# A nanobody against MATA-HMG

How can a binder grip a mostly helical surface on which small nonpolar patches lie among many charged side chains? The patches offer carbon to pack against, but any charge buried along the way loses its water and needs a partner. This was the problem posed by MATA-HMG from Gigaspora margarita.

Target sequence, possibly a single domain: MDKMDIKMPNISEIQKLDVEELARGRNKSLNAFFLYRKEYTKRVIASGMKIKMTELSKTAANSWKNESKKVKKAYAEVSMRVDDLLQKRRQEKKHTRLSMIQIRKRFHKNQNSSII

Starting nanobody: QVQLVESGGGLVQAGGSLRLSCAASGSIFDVLVMGWYRQAPGKQREVVATSYSEDRTSYADSVKGRFTISRDNDKNTVDLQMNNLKPEDTADYYCRALIRLGPFGEGRYWGQGTQVTVSS

In silico complex, binder last:
Amino acid sequence: MDKMDIKMPNISEIQKLDVEELARGRNKSLNAFFLYRKEYTKRVIASGMKIKMTELSKTAANSWKNESKKVKKAYAEVSMRVDDLLQKRRQEKKHTRLSMIQIRKRFHKNQNSSII
Amino acid sequence: QVQLVESGGGLVQAGGSLRLSCAASGSIFDVLVMGWYRQAPGKQREVVATSYSEDRTSYADSVKGRFTISRDNDKNTVDLQMNNLKPEDTADYYCRALIRLGPFGEGRYWGQGTQVTVSS
């Protein structure tokens, strides 16, 4: 009864994966297989199955190998959406930093030109 | 090795049209996602349009209704039809692809870029 046949999400469910959660705490998006393995691991844990993490990685890889081309492309879509979110966050941080530099430059200029 | 080659950029008057094309070549197991990004001088690079699987597409709000992305999976190409061009569309346009290199491996690739200049 220790089958490695974990029910994985269909394409509609893959498209609804939480991009914000997948991006949390990361600088780079996981590739399609690693996103699949992350979901696989989550479902194994939820099932209560006792399995070593090294065995889990092997079973996830076998499960992925047997997935359809359409499913693999669906995970790739999620991977790109996460990457786009992470790229946007990096650019927002850069914009904020540049704005603070401009504020400091104006403060320095005002200090030099005031009093005397 | 995988290469992305863009073409179709140039100078056009406001209200005009251009068609960009990008071809992926090399050791490709499968093309997963293709899209177009742009970067104006001194500005942040932004996504313009993305072609996902099964004819699913996404567009930046600023180009919806004016730009159309299309993909040919047999040729590993992605095109961007740009209509009703505005001066604010002036930028370097970059093709990007997520390409499967094997059963578990994939890479993200950028093209060299093609300049689009829209004069008023």

Residues are numbered sequentially along each chain, not by an antibody scheme. All structures, and all gains and losses described here, were computed rather than measured.

At the start, the nanobody's CDR1 and CDR2 loops faced the target from Lys69 to Arg81, its framework met Asp84 and Gln91, and CDR3 reached across to Asn31 and Trp64. Each mutant was made from, and compared with, the best design so far, called the incumbent.

## Tyr52 to Phe

Replacing the binder's Tyr52 with Phe was predicted to strengthen binding. This CDR2 tyrosine had packed against the target's Glu77 and Arg81, whereas phenylalanine touched only Glu77. The hydroxyl had no evident hydrogen bond to the target, so removing it may have spared the cost of stripping away its water. The mutant became the incumbent.

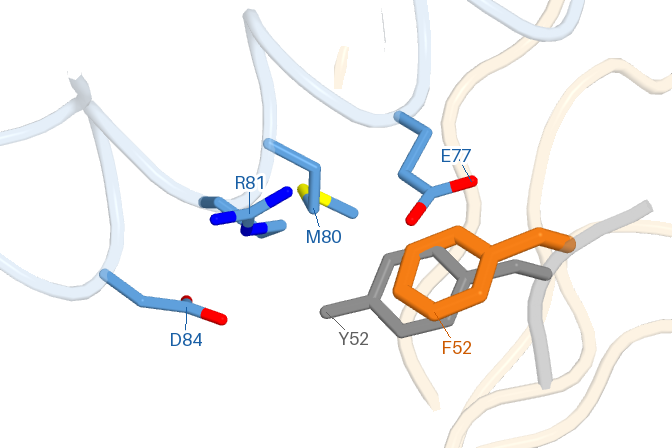
Tyr52 to Phe, with the old side chain gray, the new one orange, and target Glu77, Met80, Arg81 and Asp84 blue. The close-ups each come from a single predicted structure, whose polar contacts are dashed; a bond that most other predictions lack is treated as absent in the text.

## Glu106 to Asp

The CDR3 mutant Glu106 to Asp scored below the incumbent. Both acids packed on the target's Asn31 and hydrogen-bonded to its Ala32 backbone, although the binder's Arg56 lost touch with target Gln15. The shorter side chain may have kept its bond only by shifting the nanobody.

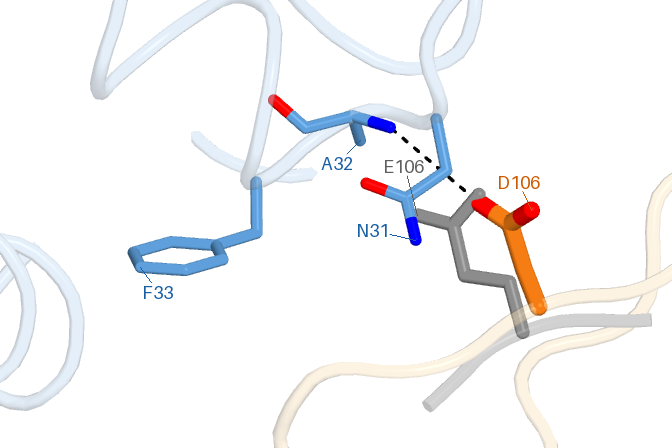
Glu106 to Asp beside target Asn31, Ala32 and Phe33.

## Leu98 to Pro

Changing Leu98 to Pro in CDR3 was predicted to weaken binding greatly. Leucine had covered the target's nonpolar Ala76 and Met80, and the mutant could not be placed reliably. Proline has less reach and restricts the backbone, either of which could be responsible.

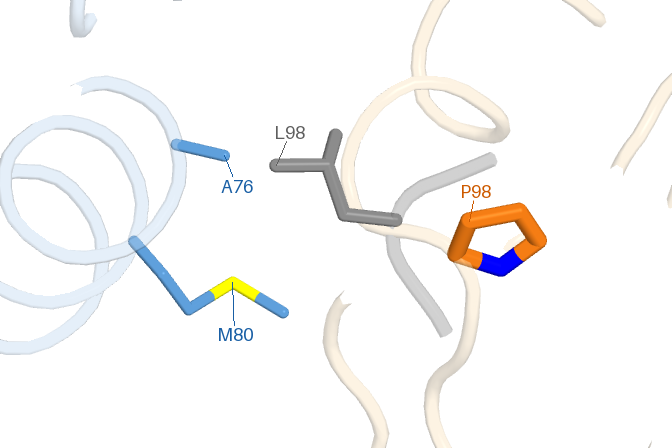
Leu98 to Pro, overlaid on the earlier pose, with target Ala76 and Met80.

## Glu106 to Val

With the binder's Glu106 changed to Val, the modelled interface deteriorated sharply, leaving no dependable binding mode. Valine's side chain cannot accept a hydrogen bond, so it presumably forfeited glutamate's link to the target's Ala32 backbone.

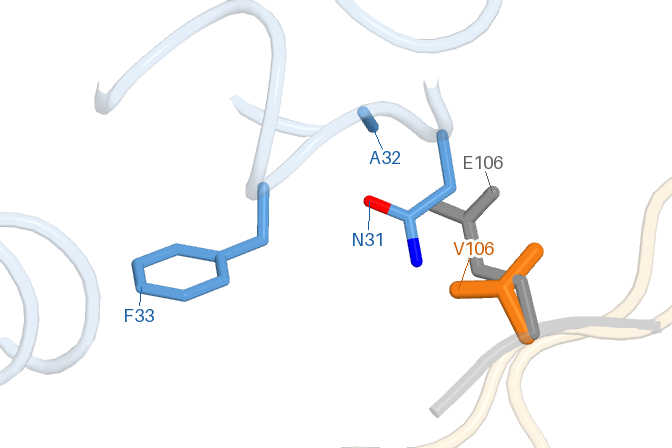
Glu106 to Val, overlaid on the earlier pose, near target Asn31, Ala32 and Phe33.

## Pro103 to Leu

The CDR3 replacement Pro103 to Leu was expected to give a weaker binder. The backbone hydrogen bond to the target's Trp64 survived, and leucine added packing on Lys65. These contacts do not explain the decline, but proline's rigidity may have helped shape the loop.

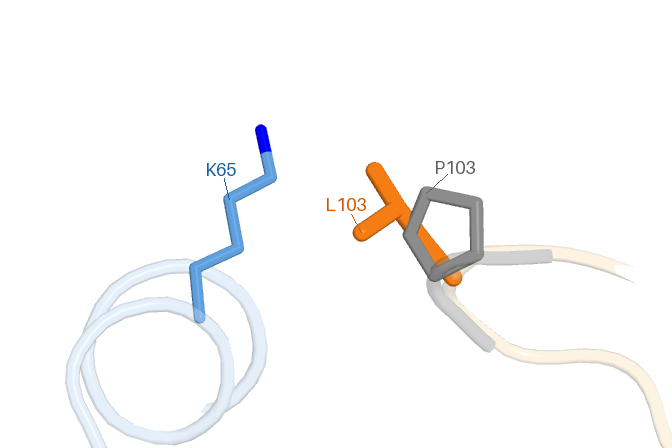
Pro103 to Leu next to target Lys65.

## Glu106 to Leu

The binder's Glu106 to Leu mutant scored far below the incumbent, and its position on the target was uncertain. Leucine is nearer to glutamate in size than valine is, yet it too lacks oxygens. Bulk alone apparently could not replace the hydrogen bond to target Ala32.

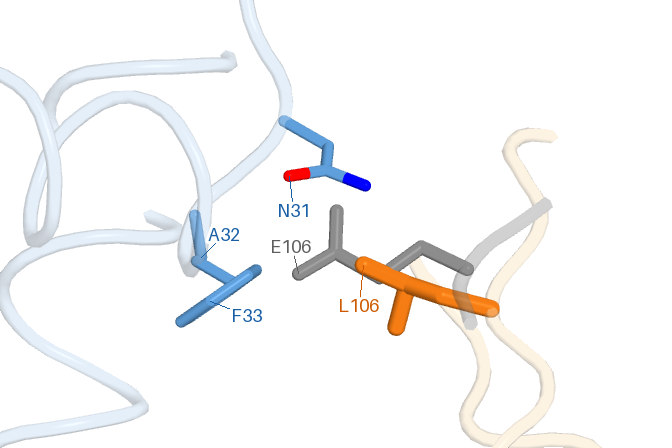
Leu in place of Glu106, superimposed on the earlier pose, with target Asn31, Ala32 and Phe33.

## Arg56 to Asn

Exchanging Arg56 for Asn in CDR2 was predicted to weaken binding. Arginine had formed a salt bridge with the target's Glu77 and packed on Gln15, while asparagine managed just a hydrogen bond to Glu77. Both charge and reach probably mattered.

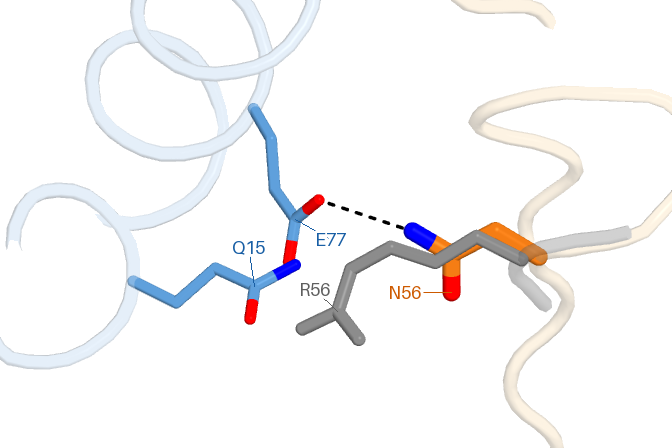
Arg56 to Asn with target Gln15 and Glu77.

## Arg96 to Phe

The CDR3 mutant Arg96 to Phe was expected to be a much weaker binder. In the incumbent, arginine lay against the target's Met80 and formed salt bridges with Asp83 and Asp84. The mutant had no convincing placement, plausibly because a neutral ring cannot compensate those acids.

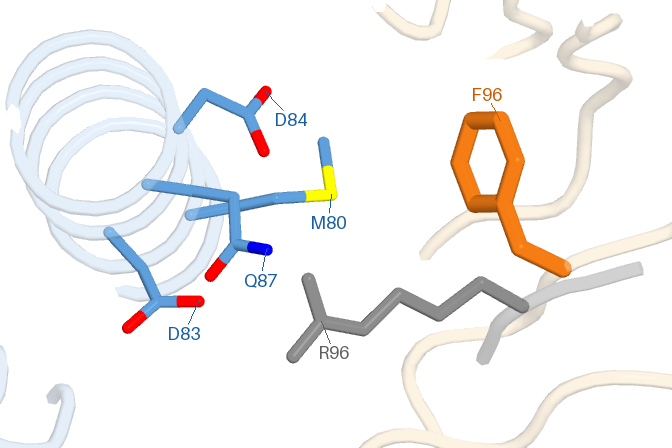
Arg96 to Phe among target Met80, Asp83, Asp84 and Gln87.

## Phe104 to Ile

When Phe104 in CDR3 became Ile, the modelled interface improved. Phenylalanine had touched the target's Phe33, Ala61, Trp64 and Lys65, and isoleucine retained only Phe33. Elsewhere, however, the binder's Leu32 and Arg100 gained packing on target Lys72, and its Pro103 on Lys65. The smaller side chain may have let the loops settle closer. This mutant, which kept Phe52, became the incumbent.

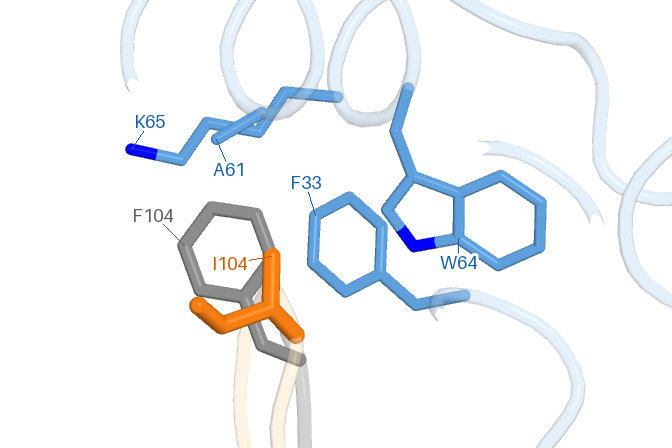
Phe104 to Ile with target Phe33, Ala61, Trp64 and Lys65.

## Glu106 to Asp, alongside Ile104

On this background, the binder's Glu106 to Asp replacement scored far below the incumbent. Glutamate now packed on the target's Asn31 and Ala32 and hydrogen-bonded to the backbone of Ala32 and Phe33. Aspartate yielded no trustworthy complex, suggesting that the adjusted loop depended even more on glutamate's length.

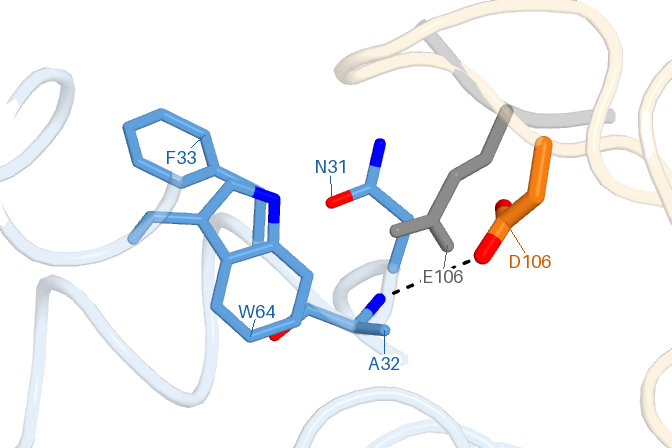
Glu106 to Asp near target Asn31, Ala32, Phe33 and Trp64.

## Pro103 to Leu, alongside Ile104

Changing the binder's Pro103 to Leu was now predicted to weaken binding severely. Either residue bonded through its backbone to the target's Trp64 and packed on Lys65, and the binder's Ile104 even gained a backbone hydrogen bond to target Asn31. But the binder's Leu32 left target Lys72 and Lys73, and its Glu54 lost a salt bridge to Lys73. A change in CDR3 seems to have unseated the other loops.

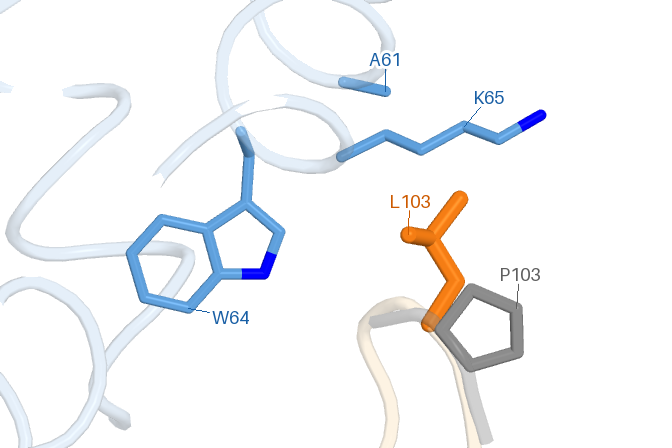
Pro103 to Leu beside target Ala61, Trp64 and Lys65.

## Phe52 to Leu

Replacing the binder's Phe52 with Leu made the modelled interface much worse, with no reliable docking geometry. In this incumbent the ring rested on the target's Glu77 and Arg81. Their long side chains may suit a flat face better than a branched one.

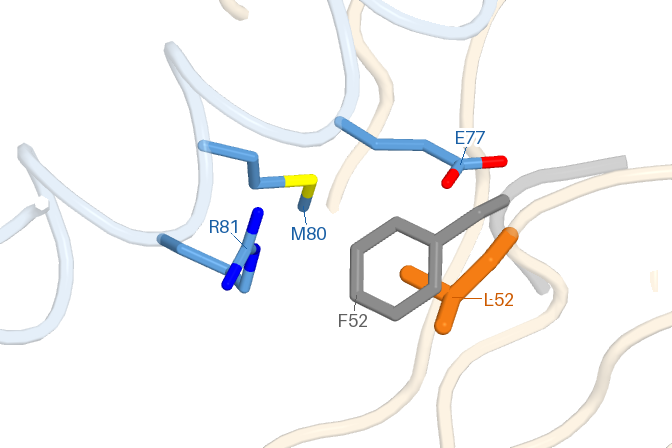
Phe52 to Leu with target Glu77, Met80 and Arg81.

## Arg96 to Trp

The binder's Arg96 to Trp mutant scored far below the incumbent and could not be positioned with confidence. Arginine had been paired with the target's Asp83. Tryptophan can donate a hydrogen bond but, like phenylalanine, is bulky and uncharged, which again pointed to a need for the salt bridge.

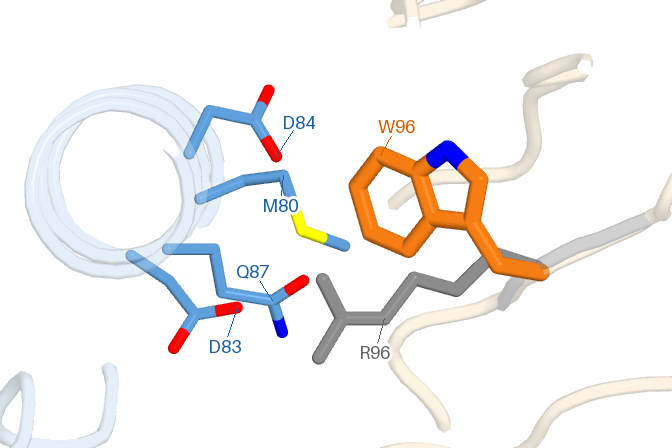
Arg96 to Trp, overlaid on the earlier pose, with target Met80, Asp83, Asp84 and Gln87.

## Asp30 to Leu

The CDR1 replacement Asp30 to Leu was expected to give a far weaker binder, and its placement was unresolved. Aspartate only grazed the target's Lys69 in the incumbent, so direct contact hardly explains this. Longer-range attraction to the lysines or an effect on loop shape might.

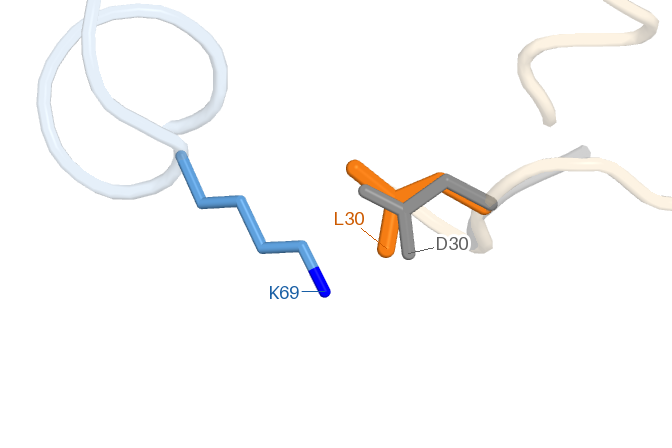
Asp30 to Leu, superimposed on the earlier pose, near target Lys69.

## Phe52 to Tyr

Returning the binder's Phe52 to Tyr was predicted to weaken binding greatly. Where phenylalanine had packed on the target's Glu77 and Arg81, tyrosine gave no credible arrangement. This mutant differed from the starting design only by Ile104, so the benefit of that isoleucine may have depended on Phe52.

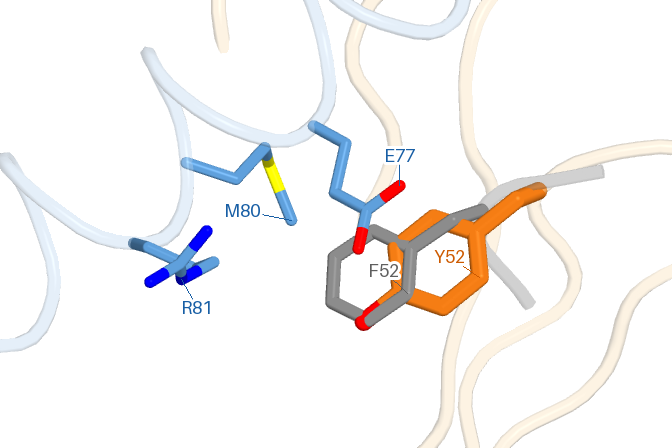
Phe52 to Tyr with target Glu77, Met80 and Arg81.

## Leu32 to Tyr

The CDR1 mutant Leu32 to Tyr scored above the incumbent and took its place. Both side chains packed on the target's Lys72, Lys73 and Ala76, but a ring may cover the lysines' carbon chains better. That gain evidently outweighed some losses: the binder's Pro103 left target Lys65, and its Glu106 gave up packing on target Ala32 and the hydrogen bond to the Phe33 backbone.

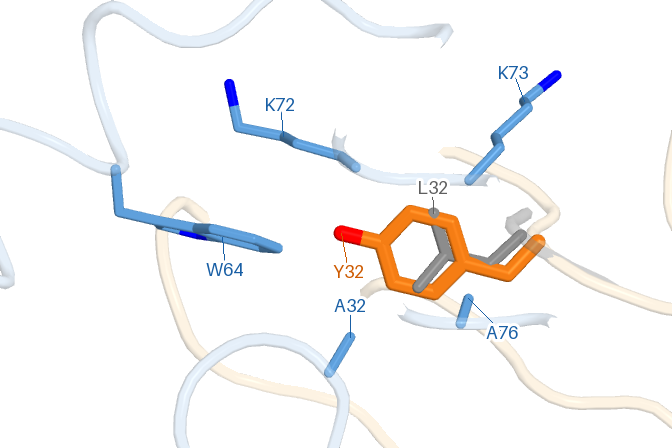
Leu32 to Tyr with target Ala32, Trp64, Lys72, Lys73 and Ala76.

## The resulting design

The best design carried Leu32 to Tyr, Tyr52 to Phe and Phe104 to Ile. It scored far above the starting nanobody, and its interface was predicted with confidence.

Final sequence: QVQLVESGGGLVQAGGSLRLSCAASGSIFDVYVMGWYRQAPGKQREVVATSFSEDRTSYADSVKGRFTISRDNDKNTVDLQMNNLKPEDTADYYCRALIRLGPIGEGRYWGQGTQVTVSS

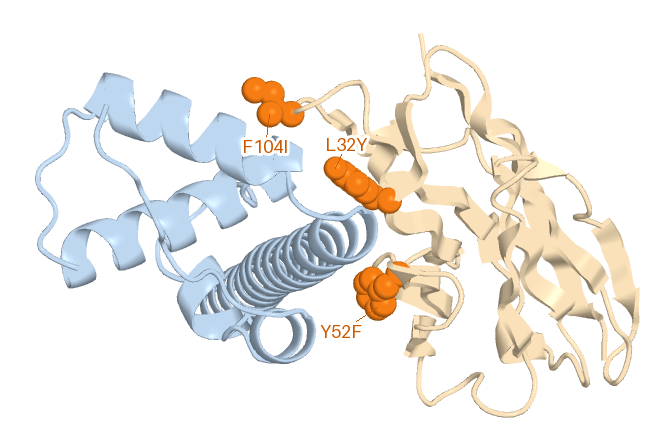
The final complex, with the target pale blue, the binder pale orange and side chains that differ from the start as orange spheres.

## What this target wants from a binder

The predictions favored rings against the target's long charged side chains: binder Tyr32 on Lys72 and Lys73, and binder Phe52, rather than Tyr or Leu, on Glu77, Met80 and Arg81. With Phe52 present, they preferred Ile to Phe at binder position 104, against target Phe33. Leu98 suited the nonpolar patch at target Ala76.

They also favored keeping polar partners: binder Arg56 for target Glu77, Arg96 for Asp83, and the full length of Glu106 for the Ala32 backbone. The binder's Tyr37, Gln44, Arg45 and Arg108 supplied further hydrogen bonds but were never varied.

The changes to avoid in the binder, by these predictions, were shortening Arg56 or Glu106, making Asp30, Arg96 or Glu106 hydrophobic, putting proline at position 98, and replacing Pro103 with leucine.